# A minibinder for a LysR family activator

A proline on a short helix marks this binding site, which spreads across neighboring loops to a patch of methionine and phenylalanine. The target is a LysR family glycine cleavage system transcriptional activator from Acetobacteraceae, possibly just one domain of it, and the binder is a helical miniprotein of 86 residues. Every structure and outcome here reflects a computer prediction of the interface, and none is a laboratory measurement.

Target sequence: MPPLRSLRAFEAAGRHLSFTIAAEELGVTPGAISHQIRQLEEFLGARLFDRQHREVTLTARGQAYQRSLAEAFRRMEDDTRVLFAANDPANLRVYASTNLAMRWLVPRLPRLAARHPSITLELSAEGGPPPALQPRRFDLAITHGAAPLAKTEPARLFDGRLVAVCSPRYLAGRGPITQPAQLDPDSLIHSRKRKGDWRRWLRLAKVPEVDASRGIKFEDMNLAYIATVSGMGVMLFFANLVAEDLQTGRLVMLFDVALTEEPDWLVYTTPAPEKAQATLLLRDWLLAEAQNDRQRDR

Starting binder: MSEEKKKELDKLFEEAEKIIEKYLDDPKARLVLQGLRGLFKGEFDKETAQGQLQNIRAYAEKSGIPKSDLEKFLKILDRMNKVISS

Backbone model:
């Protein structure tokens, strides 16, 4: 087995593509990094860095090894944090998808603090598909659709249905919109991360003649949401994530037509044993908040 | 806005909600109620509030609300618009 110090030096230098930055991270000199990498290459009988370039670059084997070591060191760091962090069984690590975190969870956190003042959260919010729920990485995860390789049954938070929304300022300038056929195709707001939503919605609404390919395209749903609140047009968004916007009048729901094919929002719990009680309190609070939203909508 | 206008609008919103709440089996009436609640809770300039009232009226007119209650409801919206405009 190669010396751990040389593996750390290599992983950091490969991640930064800089011996100077790796040295700063590890609290050593660049010469010490270079020495450790040479020792590792000698041990392995192979080069990990390409010497043919002015810039620091990895060989093919170097790239694969750096990825493998980065994952291994991340697992060791996570396990150390879980097992030996300050003993606060009410400090919970929570994953949530960015849409739910920004639109639904974070705005409610003051109520969590009032109801359960002993619970503190470390919230990680990421876009894209839900991550695999490795044991001890998160105490609780809120996902859009099923998490890969999940070992526990999730609780259902609420449905993922999409509804057409706009701002009151857009309506004031545009005039009444009471039928889907009245949608201006140039005012349709899209997210590039979501393909075909307007086409499917317009077909469901029985107005396929409205050109779903036109309109304003943003990188993701968060940019599209901001544009919609600002009055640029009409967007499809998760109905349960804009419940407060609809209640305060920041957004208006235009039609009773919804895309219901979307996965549900789910809550997974994978706590360390000492965090199990606080995790269940948080889960039950989340479910109660979702229930209260549905009662207000009725 | 004056305290008297706020009290009058609060009363008008309550009266309007009472009518619509009788017809929530109708999807258009549910949209009318949601629009009313958003208008009541929001803080809008005059033009934006009038635009929302216009959209609420258009949905109510396309709903299945019986004519007698619809006429009462639309009269309440007219009174709301007058208060907002004054």
């Amino acid at each position: 087995m190669p010396p751990l110090r040389s593996l750390r030096a290599f992983e950091a230098a490969g991640r930064h593509l800089s011996f100077t930055i790796a040295a700063e991270e590890l609290g050593v000199t660049p010469g010490a990094i270079s020495h450790q990498i040479r020792q590792l290459e000698e041990f392995l009988g192979a080069r990990l860095f390409d010497r043919q370039h002015r810039e620091v670059t990895l060989t093919a084997r170097g790239q694969a090894y750096q990825r493998s070591l980065a994952e291994a060191f991340r697992r060791m760091e996570d396990d150390t944090r879980v097992l030996f962090a300050a003993n606060d069984p009410a400090n919970l690590r929570v994953y949530a998808s960015t849409n739910l975190a920004m639109r639904w969870l974070v705005p409610r956190l003051p109520r969590l603090a009032a109801r359960h003042p002993s619970i503190t959260l470390e919230l990680s919010a990421e876009g894209g598909p839900p991550p695999a729920l490795q044991p001890r990485r998160f105490d609780l995860a809120i996902t859009h659709g099923a998490a890969p390789l999940a070992k526990t049954e999730p609780a259902r938070l609420f449905d993922g249905r999409l509804v057409a929304v706009c701002s009151p300022r857009y309506l004031a300038g545009r005039g009444p919109i009471t039928q889907p056929a009245q949608l201006d195709p140039d005012s349709l707001i899209h997210s590039r991360k979501r393909k075909g939503d307007w086409r499917r919605w317009l077909r469901l609404a029985k107005v396929p003649e409205v050109d779903a390919s036109r309109g304003i395209k943003f990188e993701d749903m968060n940019l599209a949401y901001i544009a919609t609140v600002s009055g640029m047009g009409v967007m499809l968004f998760f109905a349960n994530l804009v419940a407060e916007d609809l209640q305060t009048g920041r957004l208006v729901m235009l039609f009773d037509v919804a895309l219901t094919e979307e996965p549900d929002w789910l809550v997974y719990t994978t706590p360390a044993p000492e965090k199990a009680q606080a995790t269940l309190l948080l889960r039950d609070w989340l479910l109660a908040e979702a229930q209260n939203d549905r009662q207000r909508d009725r | 806005m004056s305290e008297e206008k706020k009290k009058e609008l609060d009363k008008l919103f309550e009266e309007a909600e009472k009518i619509i709440e009788k017809y929530l089996d109708d999807p258009k009436a549910r949209l009318v109620l949601q629009g009313l609640r958003g208008l009541f809770k929001g803080e809008f300039d005059k033009e934006t509030a009038q635009g929302q009232l216009q959209n609420i009226r258009a949905y109510a007119e396309k709903s299945g609300i019986p004519k007698s209650d619809l006429e009462k409801f639309l009269k309440i919206l007219d009174r709301m618009n007058k208060v907002i405009s004054s």

Each candidate carries substitutions in the binder and is compared with the current lead, which at first is the starting design.

## Helix 2, helix 3 and the loop between them

Problem: What happens with G38T, in binder helix 2?

Solution: It ranks far worse. Binder Gly38 lies lightly against the target stretch from Leu246 to Gly249, and with threonine the prediction finds no reliable placement for the binder. The helix probably passes too close to the target here to admit a branched side chain.

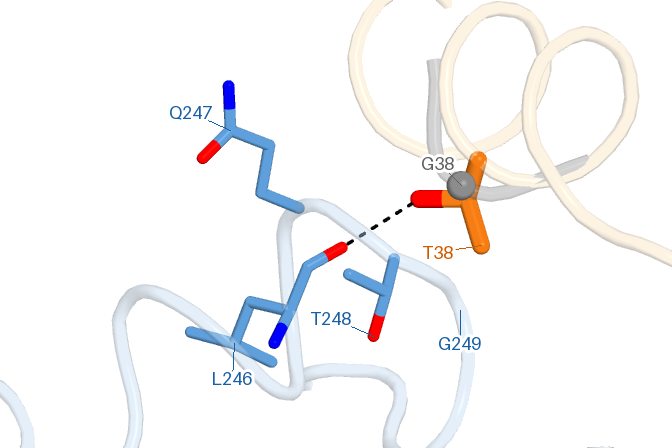
G38T, with the old residue in gray, the new one in orange and target Leu246 to Gly249 in blue. The close-ups each come from a single predicted structure, whose polar contacts are dashed; the text goes by what most predictions agree on, which may be fewer bonds.

Problem: How does F44I, in the binder's loop, fare?

Solution: Computed binding goes down. Binder Phe44 rests against target Pro168 and Gly249, whereas the isoleucine version has an uncertain binding mode. Both side chains are hydrophobic, so shape may be the issue: a flat ring lies well against proline and exposed backbone.

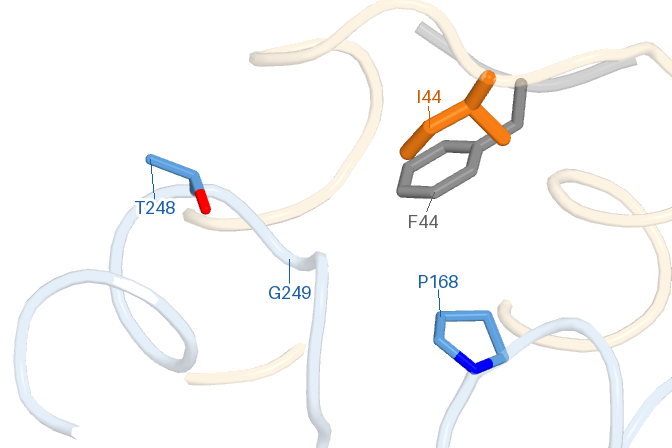
F44I beside target Pro168, Thr248 and Gly249.

Problem: What does T48M do near the start of binder helix 3?

Solution: It comes out behind in the prediction. Methionine keeps threonine's contact with target Pro168 and also reaches target Arg169. Salt bridges appear from binder Arg30 to target Asp256 and from binder Glu47 to target Arg169, but binder Phe44 loses its hold on target Pro168 and Gly249. The longer side chain may displace that ring, at a cost the new contacts do not repay.

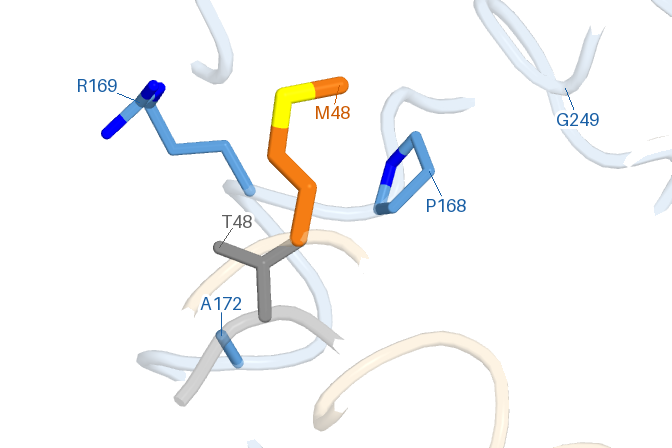
T48M with target Pro168, Arg169, Ala172 and Gly249.

Problem: What if F44I is combined with E47L and A58H in helix 3?

Solution: This candidate is predicted to bind far more weakly. In the current lead, binder Glu47 grazes target Ala172, and binder Ala58 grazes target Pro176 and Thr178. The altered binder cannot be placed with confidence. F44I is already unfavorable alone, and the other substitutions appear to add to the loss, though their shares cannot be separated.

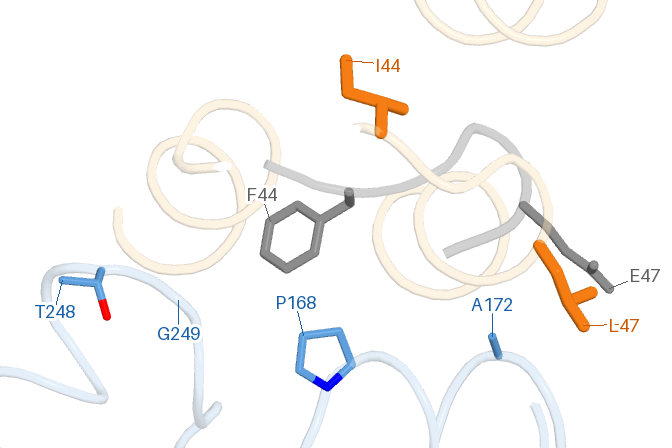
F44I and E47L near target Pro168, Ala172 and Gly249.

Problem: How do L31V in helix 2, G42E in the loop and K62R in helix 3 perform together?

Solution: They are far inferior by the score, and no dependable complex emerges. Beforehand, binder Leu31 sits against target Met253, Phe255 and Asp256, binder Gly42 skims target Thr248, and binder Lys62 leans on target Thr178. Valine may be too short for the hydrophobic patch, or the loop may need glycine's flexibility, but no single cause is isolated.

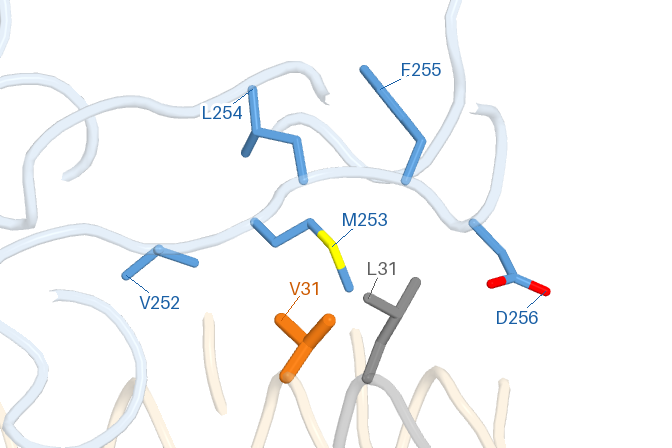
L31V facing target Met253, Phe255 and Asp256.

Problem: What is the effect of G38E, which adds a negative charge to helix 2?

Solution: Computed binding goes down sharply. Glycine's close approach to target Leu246 through Gly249 again gives way to an unresolved complex. Since neutral threonine and charged glutamate both do badly, lack of room is the likeliest shared cause.

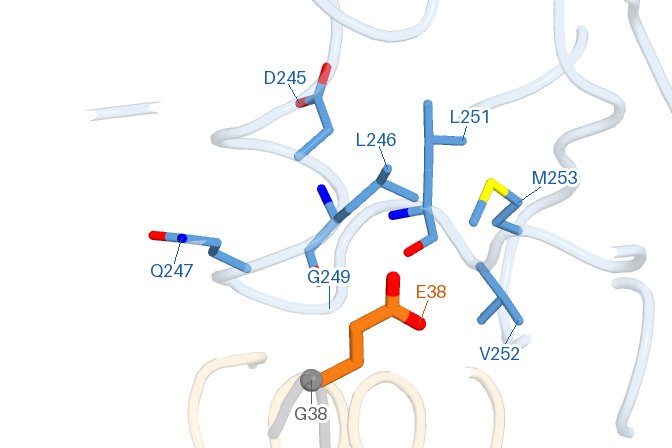
G38E laid onto the earlier design's pose, among target Leu246, Gln247, Gly249 and Met253.

Problem: Where do G42H and F44N in the loop, with N55G in helix 3, leave the design?

Solution: It comes out far behind in the prediction, with no trustworthy docking geometry. The substitutions replace the binder glycine near target Thr248 and remove the ring lying on target Pro168 and Gly249. They also remove binder Asn55, which touches target Leu171 and hydrogen bonds to the backbone of target Ile177. Any of these could matter, and glycine also tends to destabilize helices.

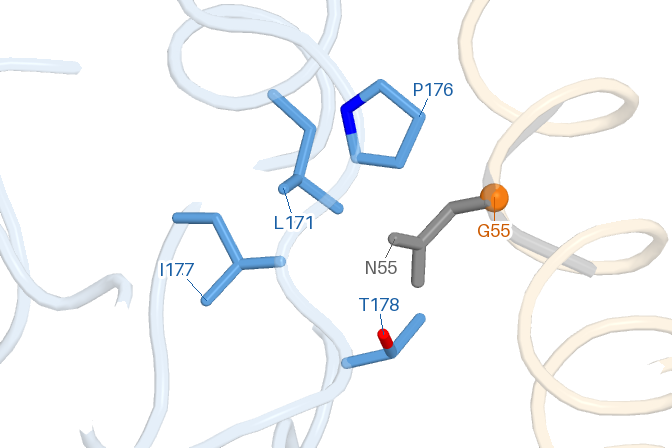
N55G superimposed on the earlier design's pose, with target Leu171, Pro176, Ile177 and Thr178.

## Helix 3 and the target's methionine patch

Problem: What follows from Q54N, which shortens a side chain on helix 3?

Solution: It ranks better and becomes the current lead. Glutamine and asparagine alike only brush target Pro176, so the contacts do not explain the gain.

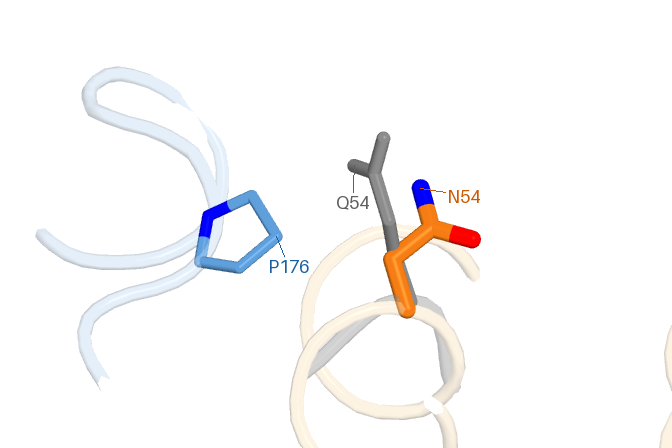
Q54N next to target Pro176.

Problem: How does helix 3 respond to T48Y?

Solution: The candidate is predicted to bind much more weakly. Binder Thr48 fits against target Pro168, while tyrosine leaves the binder's position in doubt. Together with the methionine result, this suggests limited space that suits a small side chain.

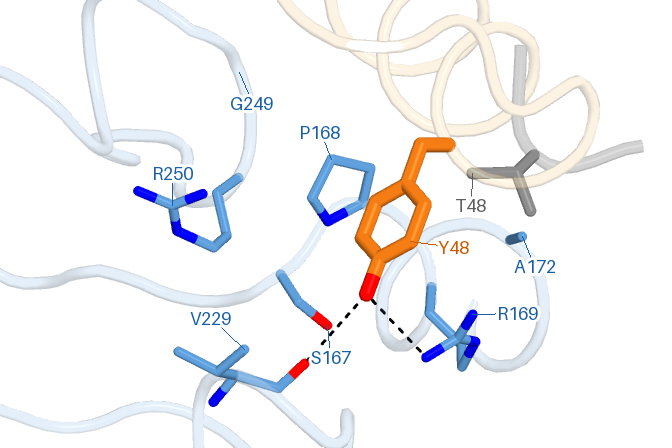
T48Y among target Pro168, Arg169, Ala172 and Gly249.

Problem: What about L31Y, on helix 2?

Solution: It ranks far worse. Leucine covers target Met253, Phe255 and Asp256, but the tyrosine version yields no convincing arrangement. A rigid ring with a polar tip may be too large for a spot that leucine already fills.

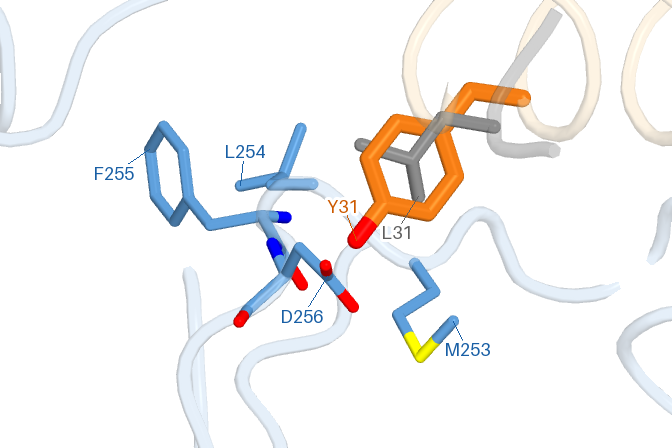
L31Y beside target Met253, Leu254, Phe255 and Asp256.

Problem: What does Y59H do, farther along helix 3?

Solution: Computed binding goes up greatly, and Y59H joins Q54N in the current lead. Binder Tyr59 lies against target Thr178 and Leu254 and hydrogen bonds to their backbones. Histidine keeps the Thr178 packing and the Leu254 bond, and bonds to the backbone of target Ile177 in place of Thr178. Binder Lys28 also gains a salt bridge to target Asp256. With ring nitrogens that can donate and accept hydrogen bonds, the smaller histidine plausibly bridges these target loops more snugly.

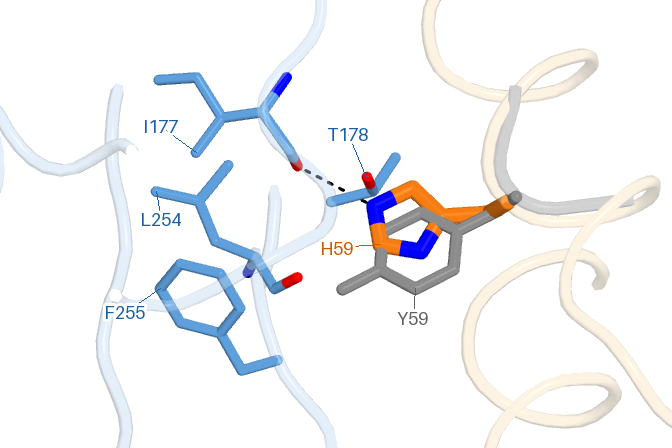
Y59H with target Ile177, Thr178, Leu254 and Phe255.

## The binder's loop and the rim of the interface

Problem: How does F44H in the loop fare alongside G51A and N54R in helix 3?

Solution: The combination comes out ahead in the prediction, and all three pass into the current lead. Binder His44 gives up phenylalanine's packing against target Pro168, stays on target Gly249 and hydrogen bonds to the backbone of target Thr248. Binder Ala51 settles against target Leu171 and Ala172, where glycine hardly reached Ala172. Binder Arg54 remains peripheral, skimming target Pro176 and now Ala172.

Elsewhere, binder Glu47 gains packing against target Ala172, while binder Lys41 loses it at target Thr248. The new hydrogen bond and alanine's gap-filling, helix-favoring methyl group are both plausible contributors, but neither is tested alone.

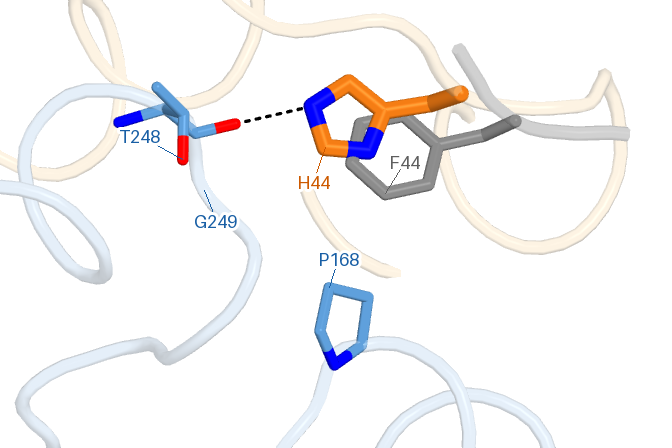
F44H near target Pro168, Thr248 and Gly249.

Problem: What comes of R37W and K41T in helix 2, with A51I in helix 3?

Solution: The result is far inferior by the score, with no well-defined complex. In the current lead, binder Arg37 and Lys41 only graze target Gln247, with Arg37 also near target Arg296 and Arg298. Binder Ala51 already meets target Leu171 and Ala172, so isoleucine may overfill that space. The bulky tryptophan or the lost charges could also be responsible.

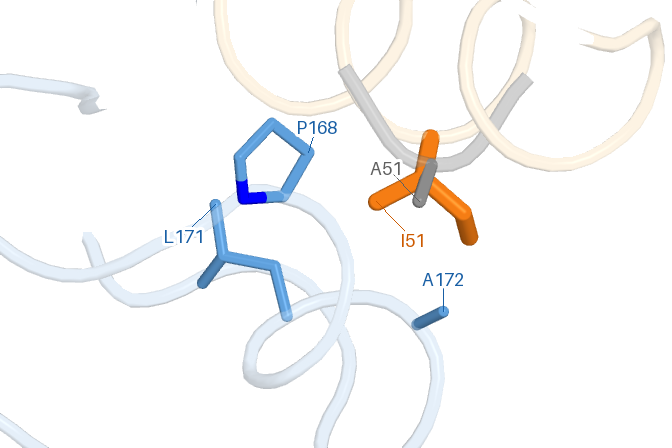
A51I facing target Pro168, Leu171 and Ala172.

Problem: How does Q34R, on helix 2, compare?

Solution: It ranks about the same, so the current lead keeps Gln34. Glutamine contacts target Leu246 and Met253. Arginine retains Met253 but exchanges Leu246 for a salt bridge to target Asp297, and the gain and loss seem to cancel.

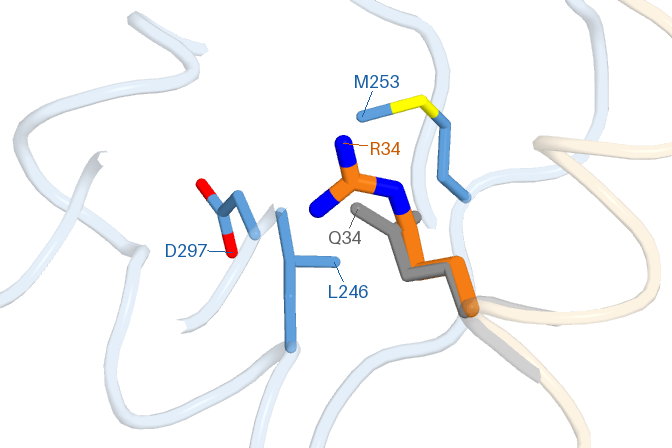
Q34R with target Leu246, Met253 and Asp297.

## The whole interface

The best design carries F44H, G51A, Q54R (by way of Asn54) and Y59H. It ranks far better than the start, and its interface is predicted with confidence.

Final binder: MSEEKKKELDKLFEEAEKIIEKYLDDPKARLVLQGLRGLFKGEHDKETAQAQLRNIRAHAEKSGIPKSDLEKFLKILDRMNKVISS

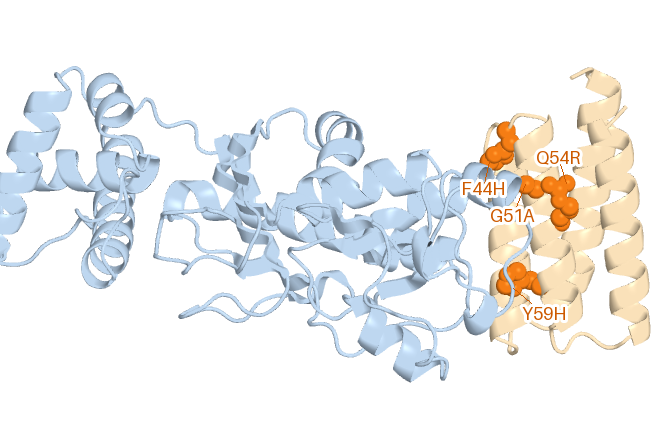
The final complex, with the target in pale blue, the binder in pale orange and side chains that differ from the start as orange spheres.

On binder helix 2, the predictions favor leucine at position 31 against target Met253 and Phe255, and glycine at 38 where the chains draw close. Position 34 accepts glutamine or arginine. In the binder's loop, position 44 appears to prefer a flat ring over target Gly249.

On binder helix 3, the clearest predicted preference is histidine at 59, bonded to the backbones of target Ile177 and Leu254. The best design also keeps binder Asn55 bonded to target Ile177, with small side chains at binder positions 48 and 51 against the target helix bearing Pro168, Leu171 and Ala172. Support for binder His44, Ala51 and Asn55 comes only from combined substitutions.

The predictions disfavor added bulk at binder positions 31, 38 and 48, and isoleucine at 44. Extra salt bridges do not reliably raise computed binding, so the better guide here is a close fit with hydrogen bonds to the target's exposed backbone.